# Designing a minibinder for an Actinoplanes DNA ligase

The target is an ATP-dependent DNA ligase from Actinoplanes, possibly a single domain of it.

Target sequence: MNEPPAVTEPAFVLHDHRKPRPHFDLRLEQDGVLRSWALPRGLPTDPARNRLAIAVPDHALDHLTYTDEHKFIADIGWWQPEDSNDRRLLFTLHGRGPARRYALIHTGGTSWLAHLTKDQPAA

Starting binder: MSKLNKKIFKIAKKKIEKYLRKMYGAKGKVILSDKMLSELIEDDEENKAVYYKAFKEAYKKALQ

Structure prediction before any mutation:
Amino acid sequence: MNEPPAVTEPAFVLHDHRKPRPHFDLRLEQDGVLRSWALPRGLPTDPARNRLAIAVPDHALDHLTYTDEHKFIADIGWWQPEDSNDRRLLFTLHGRGPARRYALIHTGGTSWLAHLTKDQPAA
Amino acid sequence: MSKLNKKIFKIAKKKIEKYLRKMYGAKGKVILSDKMLSELIEDDEENKAVYYKAFKEAYKKALQ
């Protein structure tokens, strides 16, 4: 695999996962693991419409490129944290298409809110 | 919103919270606000079928 020196940036993967029902999984490399959320309706595509994210157990880093007949890579690349704390992550995903900036906001229990920010990286 | 509709929504929300926790193997409770539940099922034909069962059961329970 031909990767530039930027491979030191933390990785992310968005899995398209077909079991037990179609959903997405967002996994962010942080502190040596893949911190993970299930996304029953995927990432938001409209700043006015937020999406549910459910925190699930961390995965080992080798899951970054894992696929099988029920799990596919919908997007993959690196991510850039901006303003973050234990209850809110502000970050940009640098995947296969244009960079997209999101927030994940903890709302209680394992529930988080995924938000597409109005301000997006310049094209 | 009618008193019956509020009861149905409350019951369905609890059923959906339990369903999501089990489905995704979450280690703790899934807690949905009314807004999140509405957004979860709104304008998503594929996912509406998944949650329809919870509302059907909630309706039956609310009439008891």
């Amino acid at each position: 695999m031909n990767e530039p020196p930027a491979v030191t940036e933390p990785a992310f993967v968005l899995h398209d996962h077909r079991k037990p029902r179609p959903h997405f999984d967002l996994r962010l490399e942080q502190d040596g693991v893949l911190r993970s959320w299930a996304l029953p309706r995927g990432l938001p595509t409209d700043p006015a419409r937020n999406r549910l994210a459910i925190a699930v157990p961390d995965h080992a880093l080798d899951h970054l490129t894992y696929t099988d007949e029920h799990k596919f890579i919908a997007d993959i690349g690196w991510w850039q944290p901006e303003d973050s704390n234990d209850r809110r992550l502000l970050f940009t995903l640098h995947g296969r298409g244009p960079a997209r900036r999101y927030a994940l906001i903890h709302t209680g229990g394992t529930s988080w809110l995924a938000h597409l920010t109005k301000d997006q990286p310049a094209a | 919103m009618s008193k019956l509709n509020k009861k149905i929504f409350k019951i369905a929300k609890k059923k959906i919270e339990k369903y999501l926790r089990k489905m995704y193997g979450a280690k703790g409770k899934v807690i949905l606000s009314d807004k999140m539940l509405s957004e979860l099922i709104e304008d998503d034909e594929e996912n509406k079928a998944v949650y329809y069962k919870a509302f059907k059961e909630a309706y039956k329970k609310a009439l008891q």

All structures and outcomes here come from computation, and none reflects a measured affinity.

## The first helix and the acidic second helix

What does Y24I/K27S/I31L/D43W do to the starting binder? Tyr24 rests against target His23, Ala38, Pro40 and Ile54, and Lys27 against target Pro57. Ile31 lies along target Gly108 and Gly109 and hydrogen-bonds to Ser111, while Asp43 hydrogen-bonds to target Arg41.

Result: Predicted affinity decreases sharply, and the model cannot place the binder reliably. With several contacts altered together, no single substitution can be blamed.

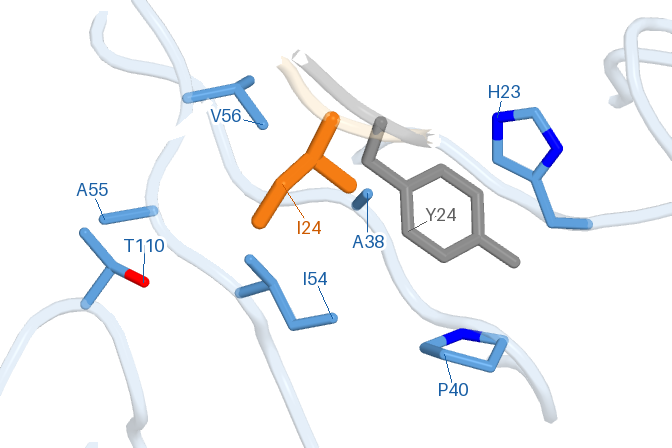
Y24I, overlaid on the earlier pose near target His23, Ala38, Pro40 and Ile54, with the old side chain gray, the new one orange and target residues blue. In every panel, a dashed line is a polar contact in that particular model; the text counts only contacts that most of the models share.

How does A26S/E39K/D43L/E46Y fare? Ala26 touches target Thr110, Glu39 and Asp43 hydrogen-bond to target Arg41, and Glu46 grazes target Arg21 and Pro22.

Result: The calculation strongly disfavors it and finds no dependable pose. Removing acids and adding a lysine probably suits this arginine-rich surface badly.

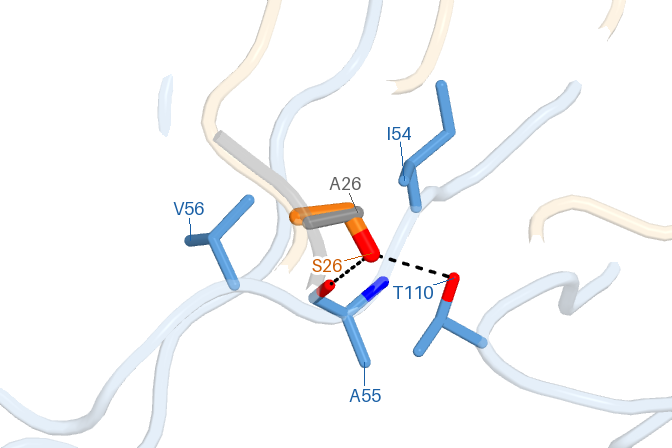
A26S beside target Ile54, Ala55, Val56 and Thr110.

What about L4S/Y24F/D43E/N47I? Tyr24 sits in the target's His23/Ala38/Pro40/Ile54 patch, and Asp43 bonds to target Arg41. Leu4 has no steady contact, and Asn47 only skims the target around Arg21 and Arg41.

Result: Predicted affinity increases, making this candidate the baseline, the design that later substitutions build on. Phe24 keeps the patch and adds target Arg21. Glu43 keeps the hydrogen bond and forms salt bridges with target Arg41, Arg49 and Arg51. Its longer reach is a plausible explanation, though its effect is not isolated.

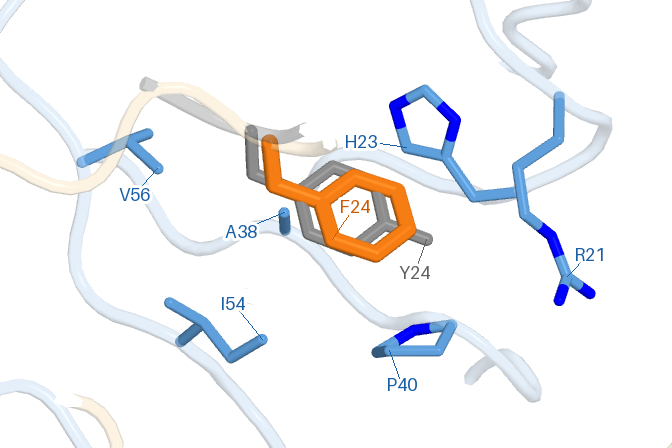
Y24F among target Arg21, His23, Ala38, Pro40 and Ile54.

Does E39Q alone matter? In the baseline, Glu39 makes only glancing contact with target Arg49 and Asn50.

Result: This is a better predicted binder, and Gln39 is carried forward. It lies against target Arg49 and hydrogen-bonds to the backbone of Asn50. An amide can donate a hydrogen bond where a carboxylate cannot, which may explain the preference.

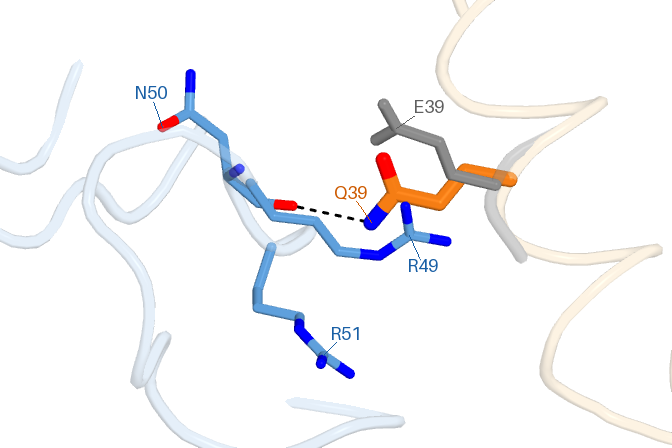
E39Q next to target Arg49, Asn50 and Arg51.

## The hydrophobic patch and the loop beside it

What happens with M23I/V30L/I31L/Q39Y? Met23 covers target Pro20 and Arg21, Val30 brushes target Ile54, and Ile31 follows target Gly108, Gly109 and Ser111. Gln39 engages target Arg49 and Asn50.

Result: The candidate is less likely to bind, by the model. Leu30 settles against target Ile54 and Ser111, but Ile23 loses target Pro20, Leu31 loses target Gly109, and Tyr39 lacks the bond to target Asn50. The losses apparently outweigh the added packing.

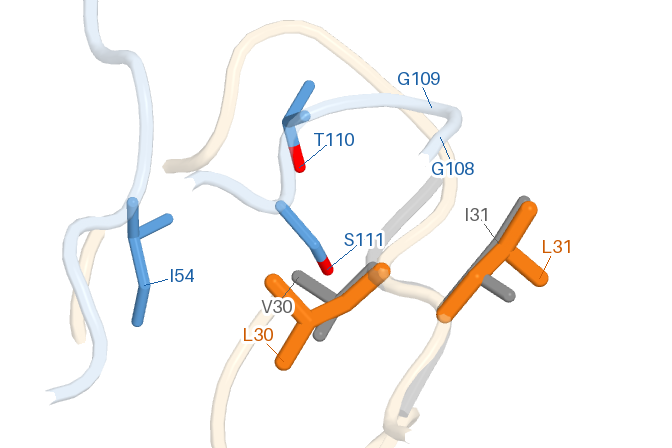
I31L and V30L along target Ile54, Gly108, Gly109 and Ser111.

How does the interface respond to F24M/L40M/E46A/I47V? Phe24 fills the patch around target Ala38 and Ile54, and Glu46 forms a salt bridge with target Arg21. Leu40 lightly touches target Arg41 and Leu52, as Ile47 does target Arg21.

Result: Predicted affinity is essentially unchanged, so the baseline stays. Met24 reaches the same partners as the ring, and Met40 contacts target Pro40, Arg41 and Leu52. That packing might offset the salt bridge lost with Ala46.

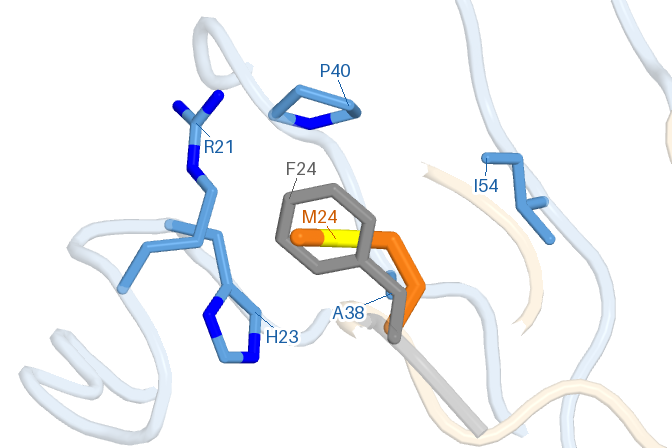
F24M among target Arg21, His23, Ala38, Pro40 and Ile54.

And F24M/G25N/E43R? Besides replacing Phe24 in its patch, this alters Gly25, loosely near target Val56 and Pro57, and Glu43, which pairs with target Arg41, Arg49 and Arg51.

Result: The combination is computed to be very unfavorable. Arg43 brings positive charge close to target Arg41 and Arg49, and the salt bridges of binder Glu42 and Asp44 to those arginines vanish. Since the previous candidate tolerated Met24, repulsion is the likelier cause.

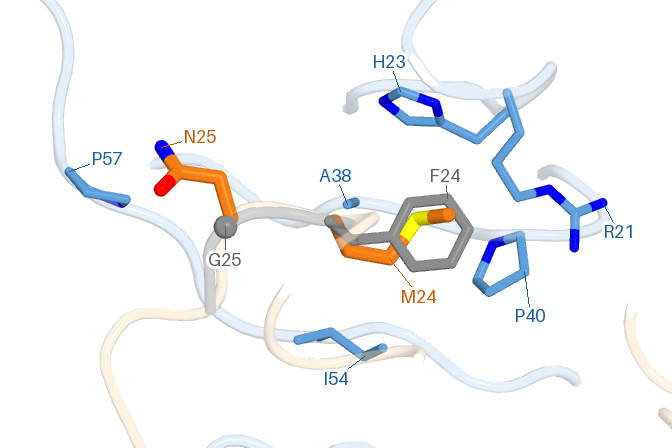
F24M and G25N near target His23, Ala38, Ile54 and Pro57.

Where does Y19W/A26F/Q39E lead? Tyr19 grazes target Arg21, Ala26 sits loosely by target Ile54, Ala55, Val56 and Thr110, and Gln39 contacts target Arg49 and Asn50.

Result: It is a much poorer predicted binder, with no trustworthy pose. It undoes the favorable Gln39, but earlier designs docked with Glu39, so the added bulk probably contributes too.

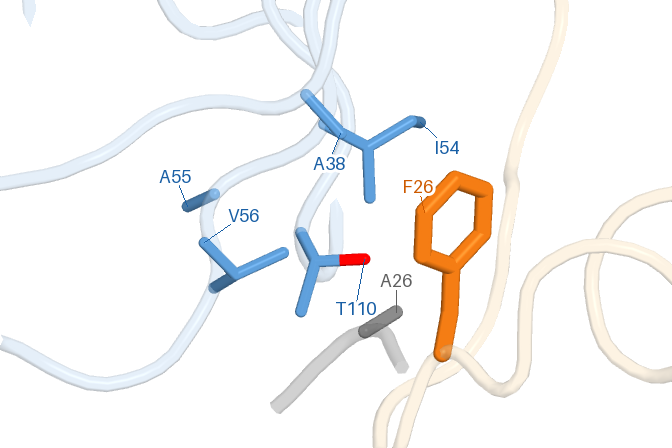
A26F beside target Ile54, Ala55, Val56 and Thr110.

What is the effect of L20K/G28Y/K29R/E43Q? Leu20 lies at the edge of target Leu52 and Ile54, Gly28 and Lys29 hydrogen-bond to target Thr110, and Glu43 pairs with target Arg41, Arg49 and Arg51.

Result: Predicted affinity decreases steeply, and the placement becomes uncertain. Neutral Gln43 cannot make salt bridges, and Lys20 would put a charge near hydrophobic side chains. Either could be responsible.

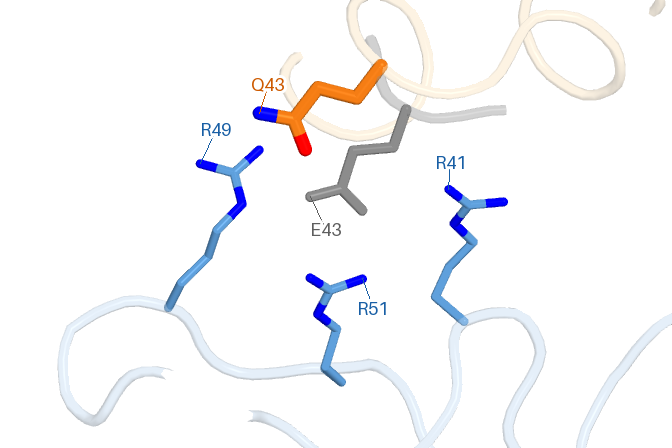
E43Q, overlaid on the earlier pose, with target Arg41, Arg49 and Arg51.

## The loop along target Gly108 to Ser111

What comes of I8A/K29P/K48R? Lys29 makes a backbone-to-backbone hydrogen bond with target Thr110, while Ile8 and Lys48 have no lasting target contact.

Result: The calculation favors this candidate, and it becomes the baseline. Pro29 preserves the bonding to target Thr110, and Val30 now meets target Ile54, although Lys27 lets go of target Ala55 and Val56. Proline may stiffen the loop in a useful shape, but the contacts alone do not explain the gain, and the distant substitutions could share in it.

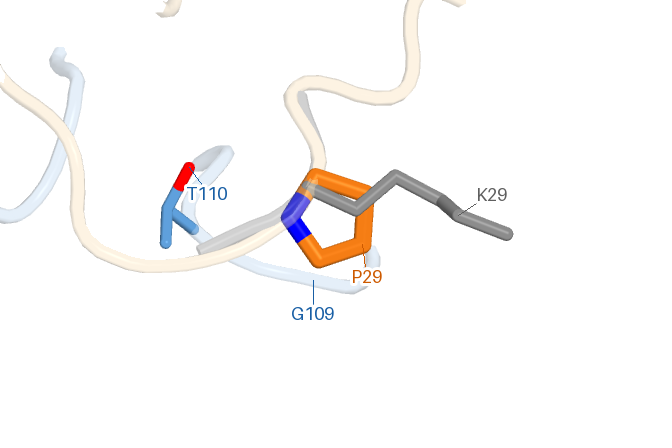
K29P beside target Gly109 and Thr110.

How does I31F compare? Ile31 rests on target Gly108 and makes a backbone hydrogen bond with Ser111.

Result: The model rates binding about equally likely, and Ile31 stays. Phe31 keeps both contacts and extends over target Gly109. The hydrogen bond, which survives the swap, may matter more than side-chain size.

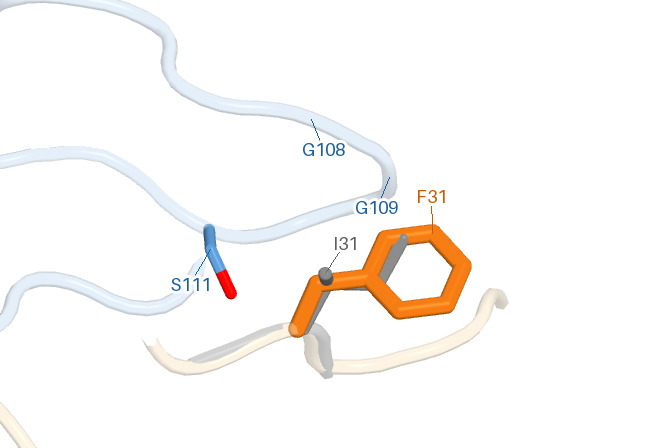
I31F over target Gly108, Gly109 and Ser111.

What follows from A26N/V30A/D44K/E46K? Ala26 touches target Thr110, and Val30 touches target Ile54. Asp44 forms salt bridges with target Arg21 and Arg41, and Glu46 with target Arg21.

Result: The binder is far less likely to bind, by the model, which gives it no reliable position. The lysines would turn attraction to the arginines into repulsion, and Ala30 would offer less hydrophobic surface.

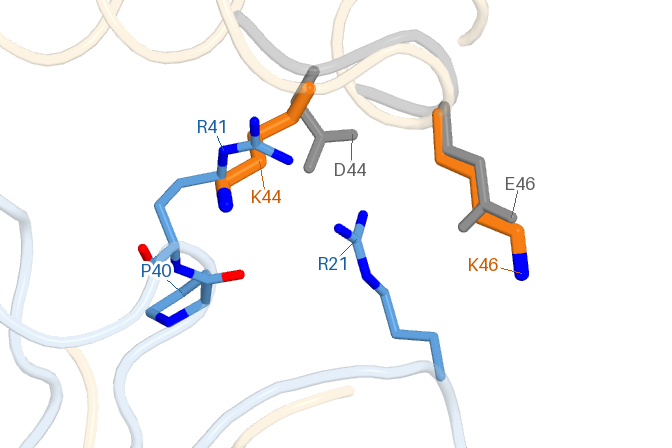
D44K and E46K, overlaid on the earlier pose, near target Arg21, Pro40 and Arg41.

What does A26W do by itself? The methyl group of Ala26 sits against target Thr110.

Result: Predicted affinity decreases. Trp26 reaches target Ala55, Val56 and Pro57 as well as Thr110, but binder Lys27 loses target Pro57 and Gly28 loses its hydrogen bond to target Thr110. The large ring seems to gain its contacts by displacing the loop.

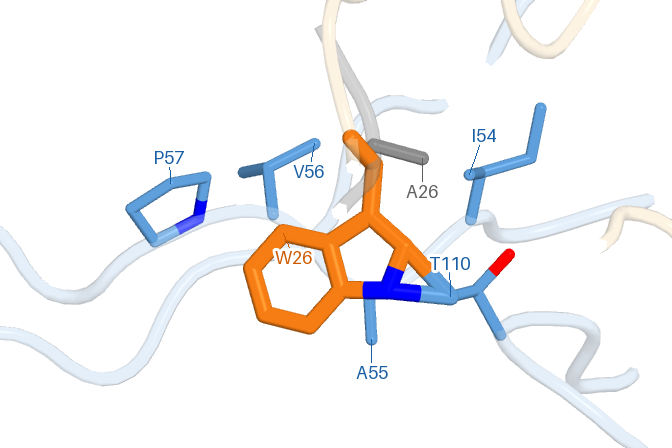
A26W against target Ala55, Val56, Pro57 and Thr110.

## The arginine cluster and its hydrophobic neighbors

How does F24Y/G28E/E43D perform? Phe24 spans the hydrophobic patch and target Arg21, and Gly28 bonds to target Thr110. Glu43 hydrogen-bonds to target Arg41 and pairs with Arg49 and Arg51.

Result: It is disfavored by the calculation. Glu28 keeps the bond to target Thr110, but Tyr24 misses target Arg21, the shorter Asp43 misses target Arg51, and Asp44 disengages from target Arg41. This supports the earlier move to Phe24 and Glu43 without separating their effects.

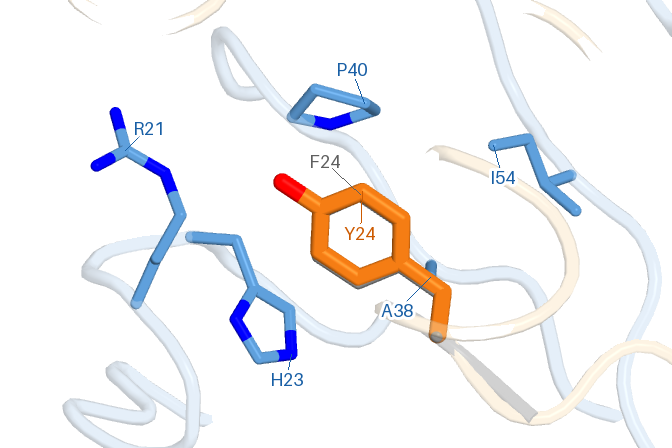
F24Y among target Arg21, His23, Ala38, Pro40 and Ile54.

What about P29H/L32I/D44T? Pro29 bonds to target Thr110, Leu32 leans on target Leu52, and Asp44 bridges target Arg21 and Arg41.

Result: This candidate is a poorer predicted binder. His29 and Ile32 retain their predecessors' contacts, whereas Thr44 only grazes target Arg41. The missing Asp44 salt bridges are a likely cost, and a more flexible loop may add to it, as Ala26 and Val30 also lose contact.

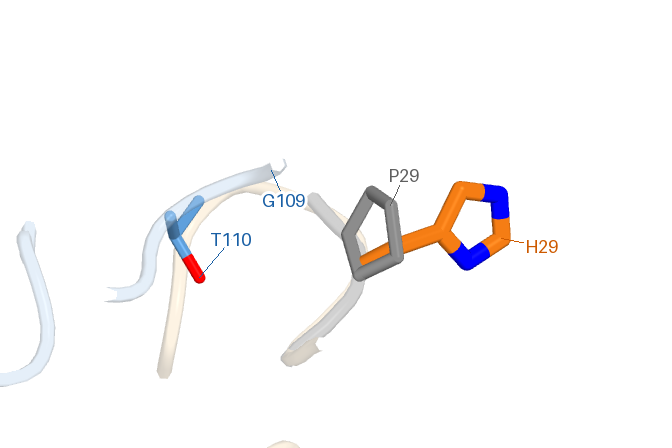
P29H beside target Gly109 and Thr110.

What happens with E43I alone? Glu43 hydrogen-bonds to target Arg41 and forms salt bridges with Arg49 and Arg51.

Result: The substitution is computed to be highly unfavorable. Ile43 merely rests against target Arg41, and binder Gln39 loses its hold on target Arg49 and Asn50. This isolates position 43, and suggests that its acid anchors the neighboring contacts as well as its own.

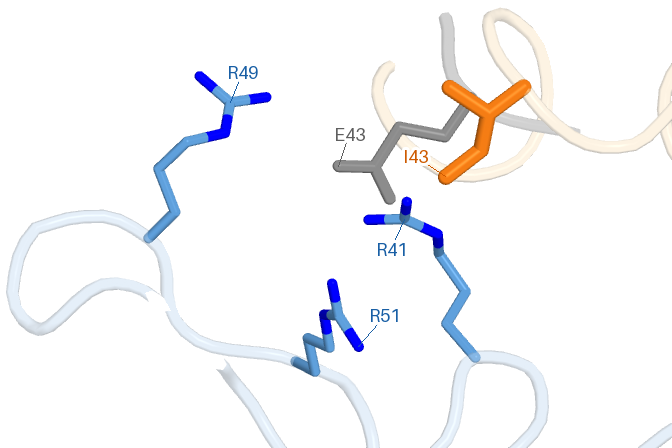
E43I facing target Arg41, Arg49 and Arg51.

How does Y19W/M23F/F24P/E43F turn out? Tyr19 skims target Arg21, Met23 covers target Pro20 and Arg21, Phe24 occupies the hydrophobic patch, and Glu43 engages target Arg41, Arg49 and Arg51.

Result: The calculation heavily disfavors it and settles on no convincing pose. Losing the acid at 43 could suffice, and proline at 24 may also distort the first helix.

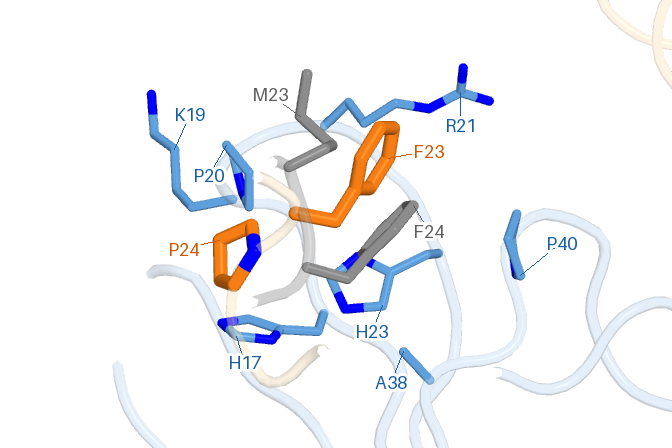
F24P and M23F, overlaid on the earlier pose, near target Pro20, Arg21, His23 and Ala38.

What does P29Y/V30K/E42W/D44Q bring? Pro29 bonds to target Thr110 and Val30 touches target Ile54. Glu42 pairs with target Arg49, and Asp44 with target Arg21 and Arg41.

Result: Predicted affinity decreases greatly, leaving the pose unresolved. Glu43 remains, but seemingly cannot compensate when its flanking acids go and a charge replaces hydrophobic Val30.

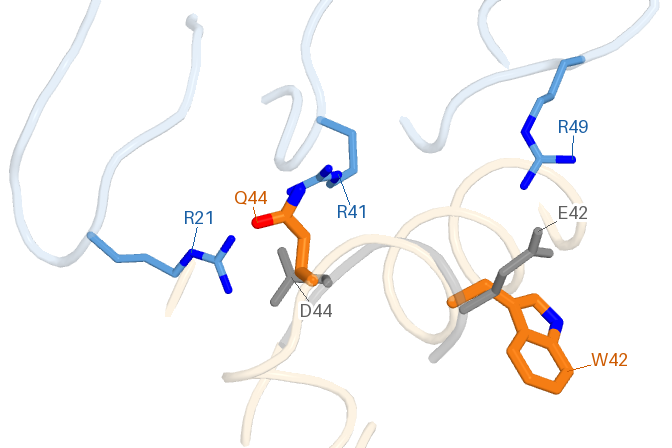
D44Q and E42W, overlaid on the earlier pose, near target Arg21, Arg41 and Arg49.

What difference does F24V make? Phe24 contacts target Arg21, His23, Ala38, Pro40 and Ile54.

Result: Predicted affinity holds roughly level, and Phe24 is retained. Val24 keeps target Ala38 and Ile54 and picks up Val56, while binder Glu46 moves against target Arg21. Together with the methionine result, this suggests that the patch does not require an aromatic ring.

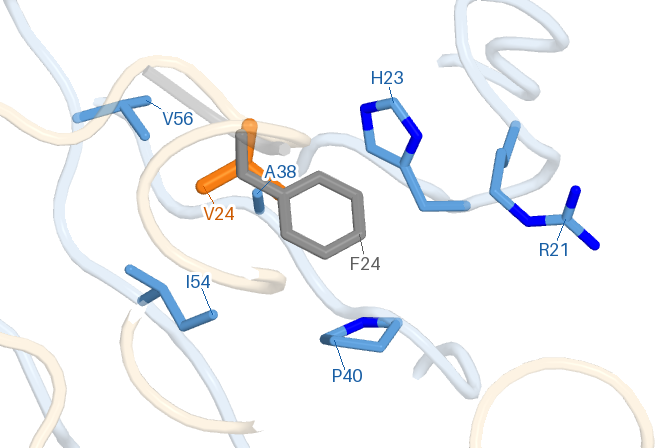
F24V with target Arg21, His23, Ala38, Pro40, Ile54 and Val56.

## What this target wants

The best design carries L4S/I8A/Y24F/K29P/E39Q/D43E/N47I/K48R. It has a confidently modelled interface and is a far better predicted binder than the start.

Final binder: MSKSNKKAFKIAKKKIEKYLRKMFGAKGPVILSDKMLSQLIEEDEEIRAVYYKAFKEAYKKALQ

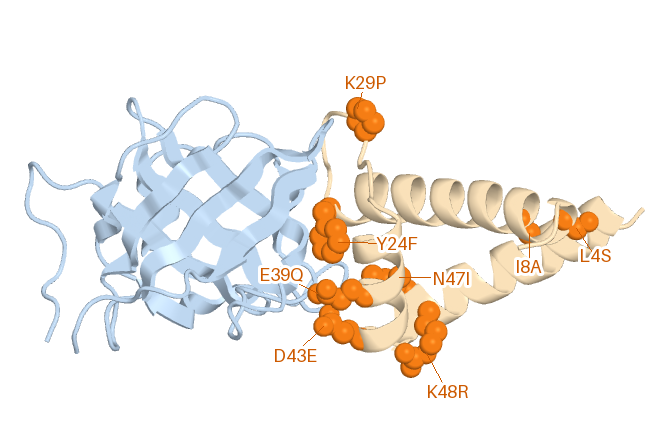
The final complex, with the target pale blue, the binder pale orange and side chains that differ from the start as orange spheres.

Above all, the predictions favor acids facing the target's arginines. Binder Glu43 is central, reaching target Arg41, Arg49 and Arg51, and every candidate without an acid there is strongly disfavored. Glu42, Asp44 and Glu46 extend the network to varying degrees, with Glu46 apparently replaceable in one combination. At position 39, neutral glutamine is preferred to glutamate, probably for its bond to the target Asn50 backbone.

The calculations also favor hydrophobic cover. Binder position 24 accepts phenylalanine, valine or, in one combination, methionine over target Ala38 and Ile54. Met23 covers target Pro20 and Arg21, Val30 meets target Ile54, and Leu32 and Met36 meet target Leu52.

In the binder loop, the favored design has a small Ala26 and backbone hydrogen bonds from Gly28, Pro29 and Ile31 to target Thr110 and Ser111, with phenylalanine also tolerated at 31. The predictions argue against bulk at 26, positive charge facing the arginines, and trading the central salt bridges for hydrophobic contact.